# A nanobody against the helical face of a GatB/YqeY protein

The surface covered by this nanobody is largely helical and belongs to a GatB/YqeY domain-containing protein from Alphaproteobacteria. It mixes alanines and larger hydrophobic side chains with acidic, basic and amide groups. All structures and effects described here come from computation, with no experimental measurement.

Target sequence: MPEHHPEPDHAGQMKARMRLDLKEAMKGKRAEEITVLRVLLAAIDNAEAPDIGSAPLQVAGLSNEVERLALSPEKLRAILAAEIADREQAAAQFAPLGQGERAEALLREAEIVRRYCGG

Starting nanobody: EVQLVESGGGLVQPGGSLRLSCAASGFISPGSAMGWFRQAPGQEREFVAAIGVFSGSTDYSDSAEGRFTISRDNAKNTVYLQMNSLKPEDTGVYFCARIRQFGSGPPLIVWGQGTQVTVSS

A model of the two together, with the target as the first chain:
Amino acid sequence: MPEHHPEPDHAGQMKARMRLDLKEAMKGKRAEEITVLRVLLAAIDNAEAPDIGSAPLQVAGLSNEVERLALSPEKLRAILAAEIADREQAAAQFAPLGQGERAEALLREAEIVRRYCGG
Amino acid sequence: EVQLVESGGGLVQPGGSLRLSCAASGFISPGSAMGWFRQAPGQEREFVAAIGVFSGSTDYSDSAEGRFTISRDNAKNTVYLQMNSLKPEDTGVYFCARIRQFGSGPPLIVWGQGTQVTVSS
Repeated sequence: MPEHHPEPDHAGQMKARMRLDLKEAMKGKRAEEITVLRVLLAAIDNAEAPDIGSAPLQVAGLSNEVERLALSPEKLRAILAAEIADREQAAAQFAPLGQGERAEALLREAEIVRRYCGG
Repeated sequence: EVQLVESGGGLVQPGGSLRLSCAASGFISPGSAMGWFRQAPGQEREFVAAIGVFSGSTDYSDSAEGRFTISRDNAKNTVYLQMNSLKPEDTGVYFCARIRQFGSGPPLIVWGQGTQVTVSS
């Protein structure tokens, strides 16, 4: 049976990339990217939270650290896919209601999310 | 795709209690709320209660305030509505909803199939 190797922290790597991209979007005042990246970071943070609200805390006597569960690549992909699907569905709902500009904005946001689906 | 399955409806006498459950499949974004609406015969669906998936903040209609409690079990991806002190006017089909707001536009709502609640003496 393969032993558990130290796995890359896929969620941590993704969040680090998203935080750098957020910083650049803020410098460029790219409001849509800022909005999307904050939502994505929150979605990943929420998915990492333990369901019982607690974690082993007896790590080293120097600090209180809460160990987050590592997200699988499959779970990360599911989070991103849900964010895309919601925006595409909302855009489809808004367009016939005469809100075409909002629909287009949501589709642009979906494309921003897609940038992270290759990872 | 999110799917919602309600359970817990039934027949109860006035003053009684029921607990509705709504199990969600699929990922629910923390920008969402989950909640309950109800529909009496011949009437439009009306809001009953909602809870934010991330924040845990709750909101209640005037008719539900003080009698109903919404809660969420994050581990089971399930939302509950505890209904106490039921009255005949609470009779209707209760629908679970996942609600997501994008800015000031209309919300994106996913509906469950509904569960019947009947309060009758």

Residues are numbered sequentially along each chain, without an antibody numbering scheme. Initially, the binder's first loop, CDR1, lies against target Ala42, Ala43, Ile79 and Glu83, while CDR3 covers the target from Glu83 to Phe94 and reaches Leu106. Each variant is built from and compared with the reference, meaning the best design so far.

## 1. Position 108

The first variant has serine in place of Leu108, a CDR3 residue resting against target Asp86 and Gln89. The modelled interface improves, and this becomes the reference. Ser108 sits on target Ala90 and hydrogen-bonds to Gln93. The binder's backbone gains hydrogen bonds from Ile109 to target Gln93 and from Pro106 to target Arg102, although Pro106 leaves target Phe94. A small polar residue probably lets the loop settle closer to these partners.

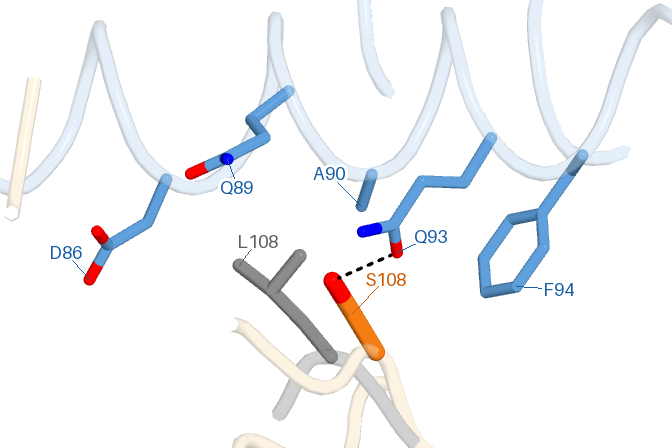
Serine (orange) in place of Leu108 (gray), with target Asp86, Gln89, Ala90, Gln93 and Phe94 in blue. Each close-up shows one of several predicted models, with close polar atoms joined by dashes; the discussion ignores those that don't recur across predictions.

## 2. Position 107

Valine is introduced in place of Pro107, which only grazes target Phe94. Predicted binding is essentially unchanged, so proline stays. Valine is equally peripheral, while binder Pro106 trades its hydrogen bond to target Arg102 for contact with Phe94.

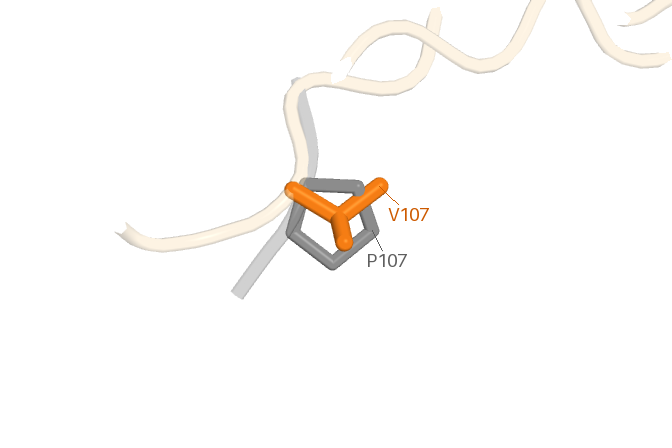
Valine in place of binder Pro107, with no target residue near enough to draw.

## 3. Position 102

This variant carries histidine in place of Phe102. The binder's phenyl ring lies against target Asp86, Arg87, Ala90 and Leu106, and its backbone hydrogen-bonds to target Arg102. The mutation is predicted to be severely damaging and is dropped. No reliable binding arrangement emerges, suggesting that a smaller, more polar ring cannot supply the same hydrophobic contact.

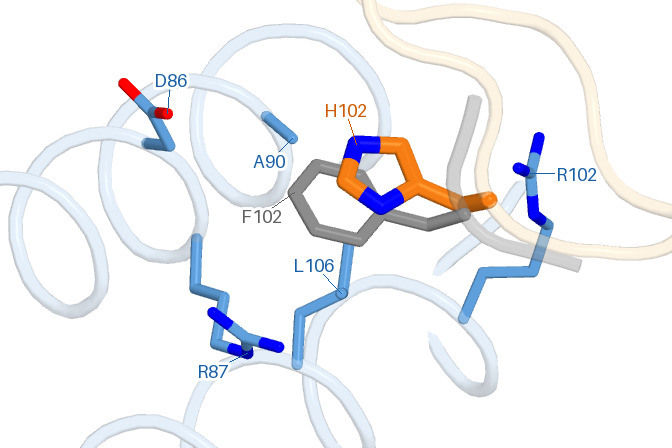
Histidine in place of Phe102, overlaid on the reference pose beside target Asp86, Arg87, Ala90 and Leu106.

## 4. Position 107

Leucine now stands in place of Pro107, at the fringe of target Phe94. It is predicted to be tolerated, without displacing the reference. Leucine scarcely reaches the target, and binder Pro106 makes the same trade as with valine. This side chain appears to contribute little.

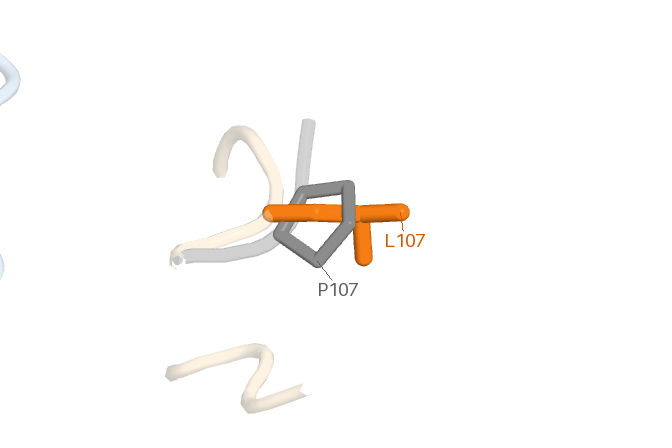
Leucine in place of binder Pro107, with no target residue in drawing range.

## 5. Position 100

Phenylalanine is tested in place of Arg100, which forms salt bridges with target Glu83 and Asp86 despite the nearby positive charge of target Arg87. Predicted binding is greatly reduced, and arginine is retained. The nanobody cannot be placed with confidence. Losing the salt bridges presumably outweighs any relief of repulsion.

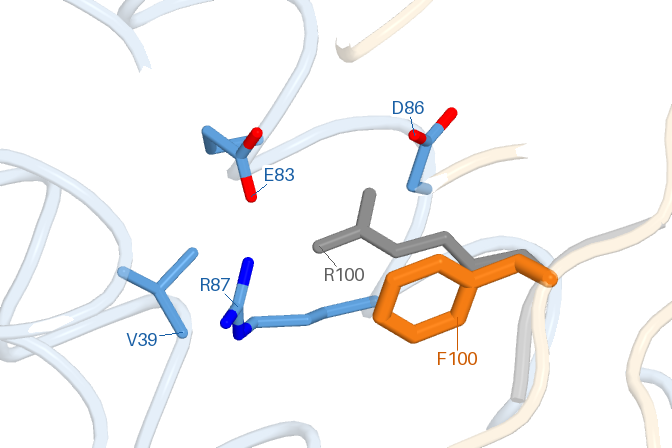
Phenylalanine in place of Arg100, overlaid on the reference pose near target Glu83, Asp86 and Arg87.

## 6. Position 100

Glycine in place of Arg100 removes the side chain that pairs with target Glu83 and Asp86. The predicted effect is strongly negative, and the reference stands. Again there is no dependable pose. Since a minimal residue fares as poorly as a ring, missing charge is a likelier explanation than crowding.

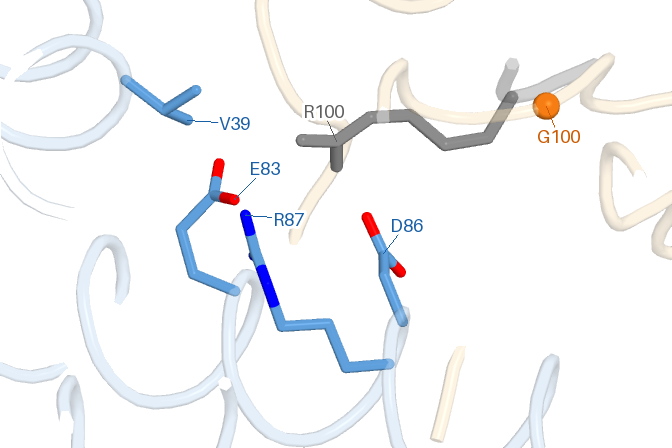
Glycine in place of Arg100, superimposed on the reference pose with target Glu83, Asp86 and Arg87.

## 7. Position 106

Here aspartate appears in place of Pro106, whose backbone hydrogen-bonds to target Arg102. Predicted binding is improved, and Asp106 joins Ser108 in the reference. The same backbone bond persists, so the contacts do not explain the gain. A negative charge near the target's arginine may help, as may release from proline's rigid geometry.

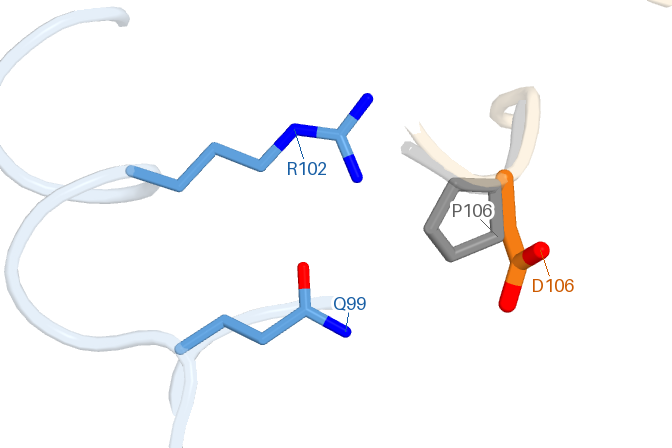
Aspartate in place of Pro106, with target Gln99 and Arg102.

## 8. Position 108

Threonine in place of Ser108 adds a methyl group where the binder touches target Ala90 and hydrogen-bonds to Gln93. The modelled interface deteriorates, and serine is kept. Threonine contacts target Ala90 and Phe94 but lacks the Gln93 bond, and binder Ser104 loses its backbone bond to target Arg102. Branching seems to disturb the loop's fit.

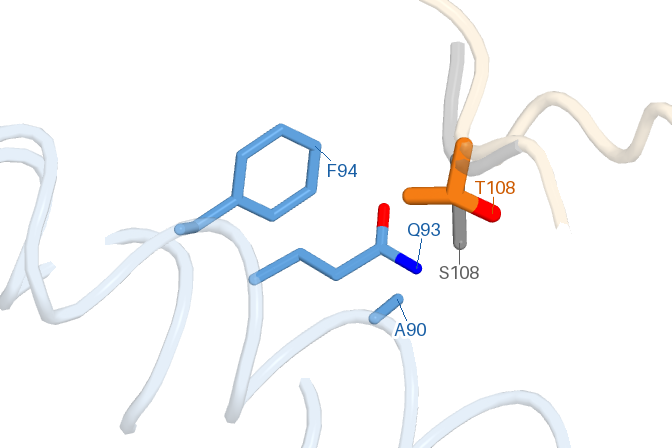
Threonine in place of Ser108, beside target Ala90, Gln93 and Phe94.

## 9. Positions 106 and 108

Two mutations come together: glycine in place of Asp106, whose backbone bonds to target Arg102, and leucine in place of Ser108, the partner of target Ala90 and Gln93. The pair is predicted to be highly damaging and is discarded. Leucine returns to target Asp86 and Gln89, while glycine merely brushes Gln93 and Phe94. The hydrogen bonds from binder positions 104, 106, 108 and 109 disappear. Variant 1 suggests that leucine bears some responsibility, but glycine's share is unknown.

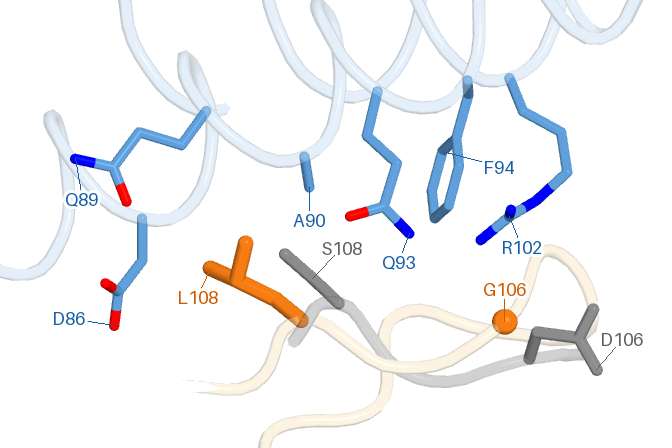
Glycine in place of Asp106 and leucine in place of Ser108, with target Asp86, Gln89, Gln93 and Arg102.

## 10. Positions 29 and 30

CDR1 receives lysine in place of Ser29, which hydrogen-bonds to target Glu83, and leucine in place of Pro30, which rests on target Ala43 and Asn46. Predicted binding is sharply reduced, and neither is adopted. The complex has no well-defined arrangement. Added bulk or altered loop shape could be responsible, at either position.

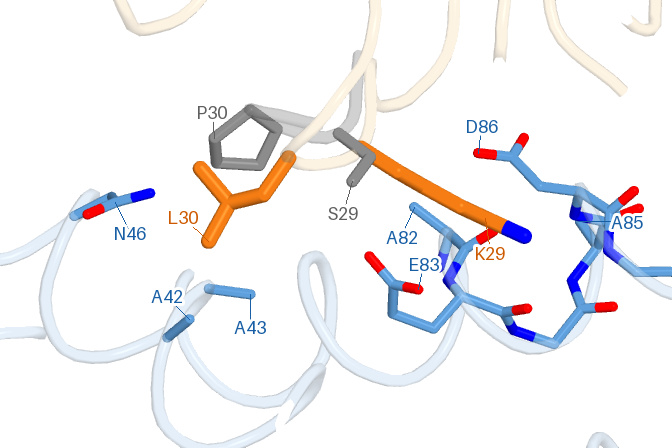
Lysine in place of Ser29 and leucine in place of Pro30, overlaid on the reference pose near target Ala43, Asn46 and Glu83.

## 11. Position 108

The next mutation puts tryptophan in place of Ser108, against target Ala90 and Gln93. The modelled interface deteriorates markedly, leaving the reference as it is. The binder's placement becomes uncertain, plausibly because the indole is too large. Serine thus outperforms each larger residue tried here.

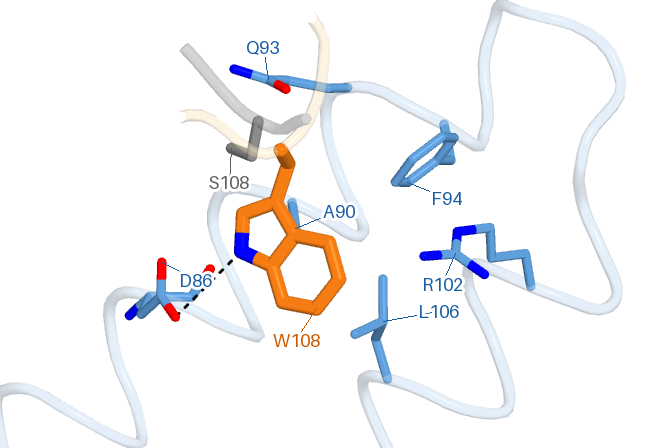
Tryptophan in place of Ser108, among target Ala90, Gln93, Phe94 and Arg102.

## 12. Position 55

In CDR2, glycine is used in place of Ser55, which lightly touches target Ile52. The predicted effect is neutral, and serine remains. Glycine makes no persistent contact, so the original touch probably matters little.

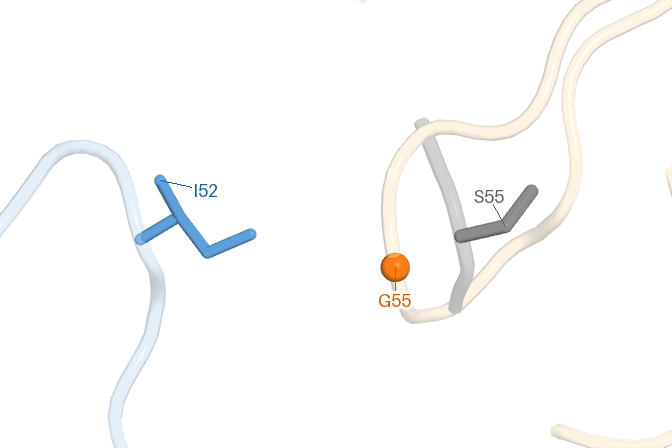
Glycine in place of Ser55, near target Ile52.

## 13. Positions 29 and 109

Lysine in place of Ser29 is paired with phenylalanine in place of Ile109. The serine hydrogen-bonds to target Glu83, and the isoleucine's backbone to target Gln93. The predicted effect is large and negative, so both are set aside. No convincing pose is found. Lys29 is suspect because it also occurs in variant 10, but it is never tested alone.

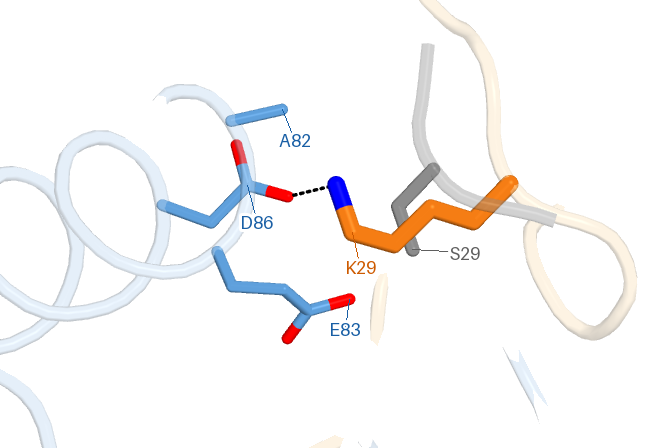
Lysine in place of Ser29, with target Ala82, Glu83 and Asp86.

## 14. Positions 55 and 102

This variant combines valine in place of Ser55, at the edge of target Ile52, with proline in place of Phe102, which contacts target Asp86, Arg87, Ala90 and Leu106. Together they are predicted to be very damaging and are not kept. The binding geometry is unresolved. Loss of the phenyl ring is the likelier cause, given variants 3 and 12, although valine may contribute.

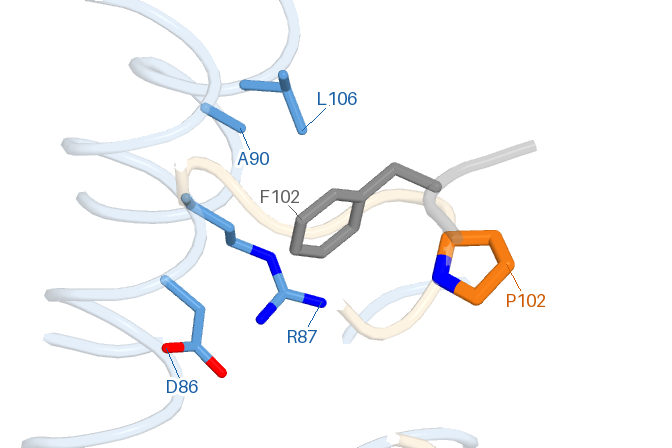
Proline in place of Phe102, superimposed on the reference pose with target Asp86, Arg87, Ala90 and Leu106.

## 15. Position 104

Glutamate is introduced in place of Ser104, whose backbone bonds to target Arg102. Predicted binding is about the same, and the reference holds. The bond survives, as suits a main-chain interaction, and the extra negative charge brings no evident benefit.

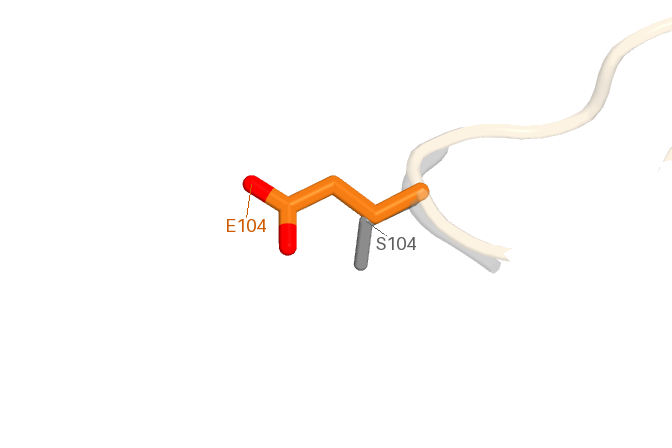
Glutamate in place of binder Ser104, with no target residue close enough to show.

## 16. Position 98

Leucine stands in place of Arg98, a salt-bridge partner of target Asp86. Predicted binding is reduced, so arginine stays. Leucine finds no lasting contact with the target. The lost charge pair probably explains the cost, which is smaller than at binder position 100.

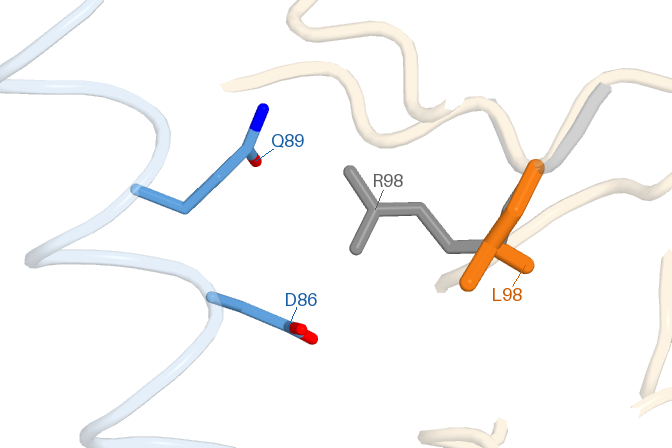
Leucine in place of Arg98, beside target Asp86 and Gln89.

## 17. Positions 27 and 31

Isoleucine in place of Phe27 accompanies aspartate in place of Gly31. The phenylalanine lies on target Lys75, Ala78, Ile79 and Ala82, whereas the glycine has no regular partner. The combination is predicted to be advantageous and becomes the reference. Ile27 keeps those contacts except Lys75, and Asp31 just reaches target Val39. Binder Ser29 loses its bond to target Glu83, and binder Phe54 leaves target Asn46. These changes do not account for the gain, and neither mutation can be credited alone.

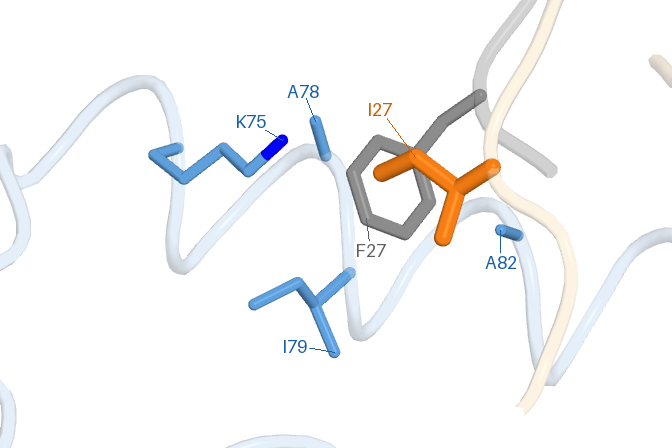
Isoleucine in place of Phe27, with target Lys75, Ala78, Ile79 and Ala82.

## 18. Position 100

Histidine is tried in place of Arg100, the bridge to target Glu83 and Asp86. The modelled interface deteriorates greatly, and the mutation is rejected. Histidine only skims Asp86, while binder Pro30 loses target Asn46 and binder Phe102 loses its backbone bond to target Arg102. Shorter and mostly uncharged, histidine apparently cannot engage both acids.

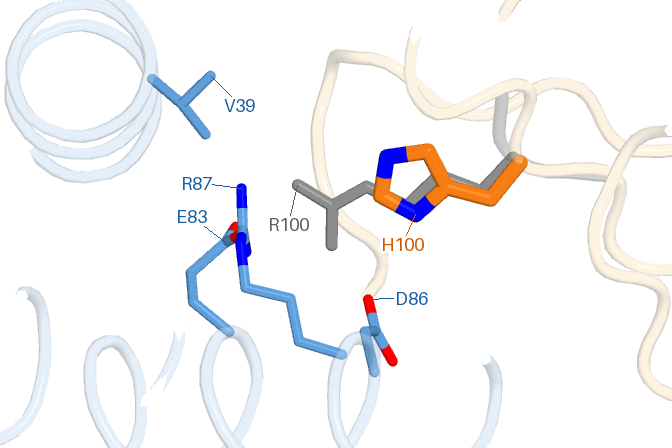
Histidine in place of Arg100, near target Val39, Glu83, Asp86 and Arg87.

## What the predictions favor

The best design is variant 17, whose predicted binding is much improved over the start and whose interface is modelled with confidence. It carries the mutations to Ile27, Asp31, Asp106 and Ser108.

Final sequence: EVQLVESGGGLVQPGGSLRLSCAASGIISPDSAMGWFRQAPGQEREFVAAIGVFSGSTDYSDSAEGRFTISRDNAKNTVYLQMNSLKPEDTGVYFCARIRQFGSGDPSIVWGQGTQVTVSS

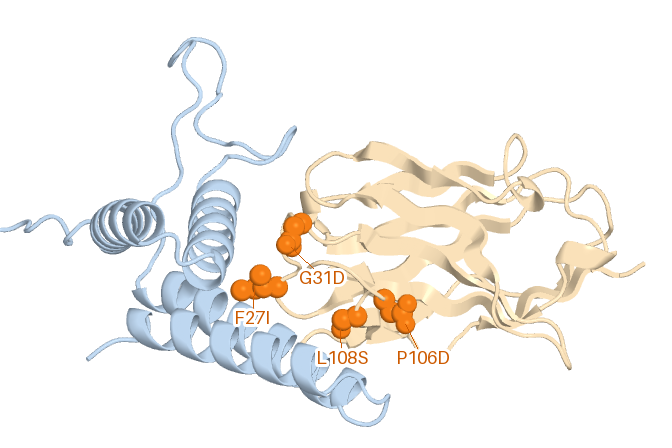
The final complex, with the target pale blue, the binder pale orange and side chains that differ from the start as orange spheres.

The predictions favor a CDR3 that meets target Glu83 and Asp86 with long, positively charged side chains: Arg100 above all, supported by Arg98. Beside them, binder position 102 is best served by a hydrophobic phenyl ring against target Arg87, Ala90 and Leu106. Binder position 108 favors a small, unbranched serine that bonds to target Gln93, and binder position 106 prefers aspartate to proline, within a stretch whose backbone engages target Arg102.

In CDR1, the favored design sets Ile27, introduced together with Asp31, on target Ala78, Ile79 and Ala82, and keeps Pro30 against target Ala43 and Asn46. Binder positions 55, 104 and 107 accept the single mutations tried, without gain. The predictions argue against replacing the binder's Arg98, Arg100 or Phe102, against enlarging Ser108 and, less certainly, against lysine at position 29.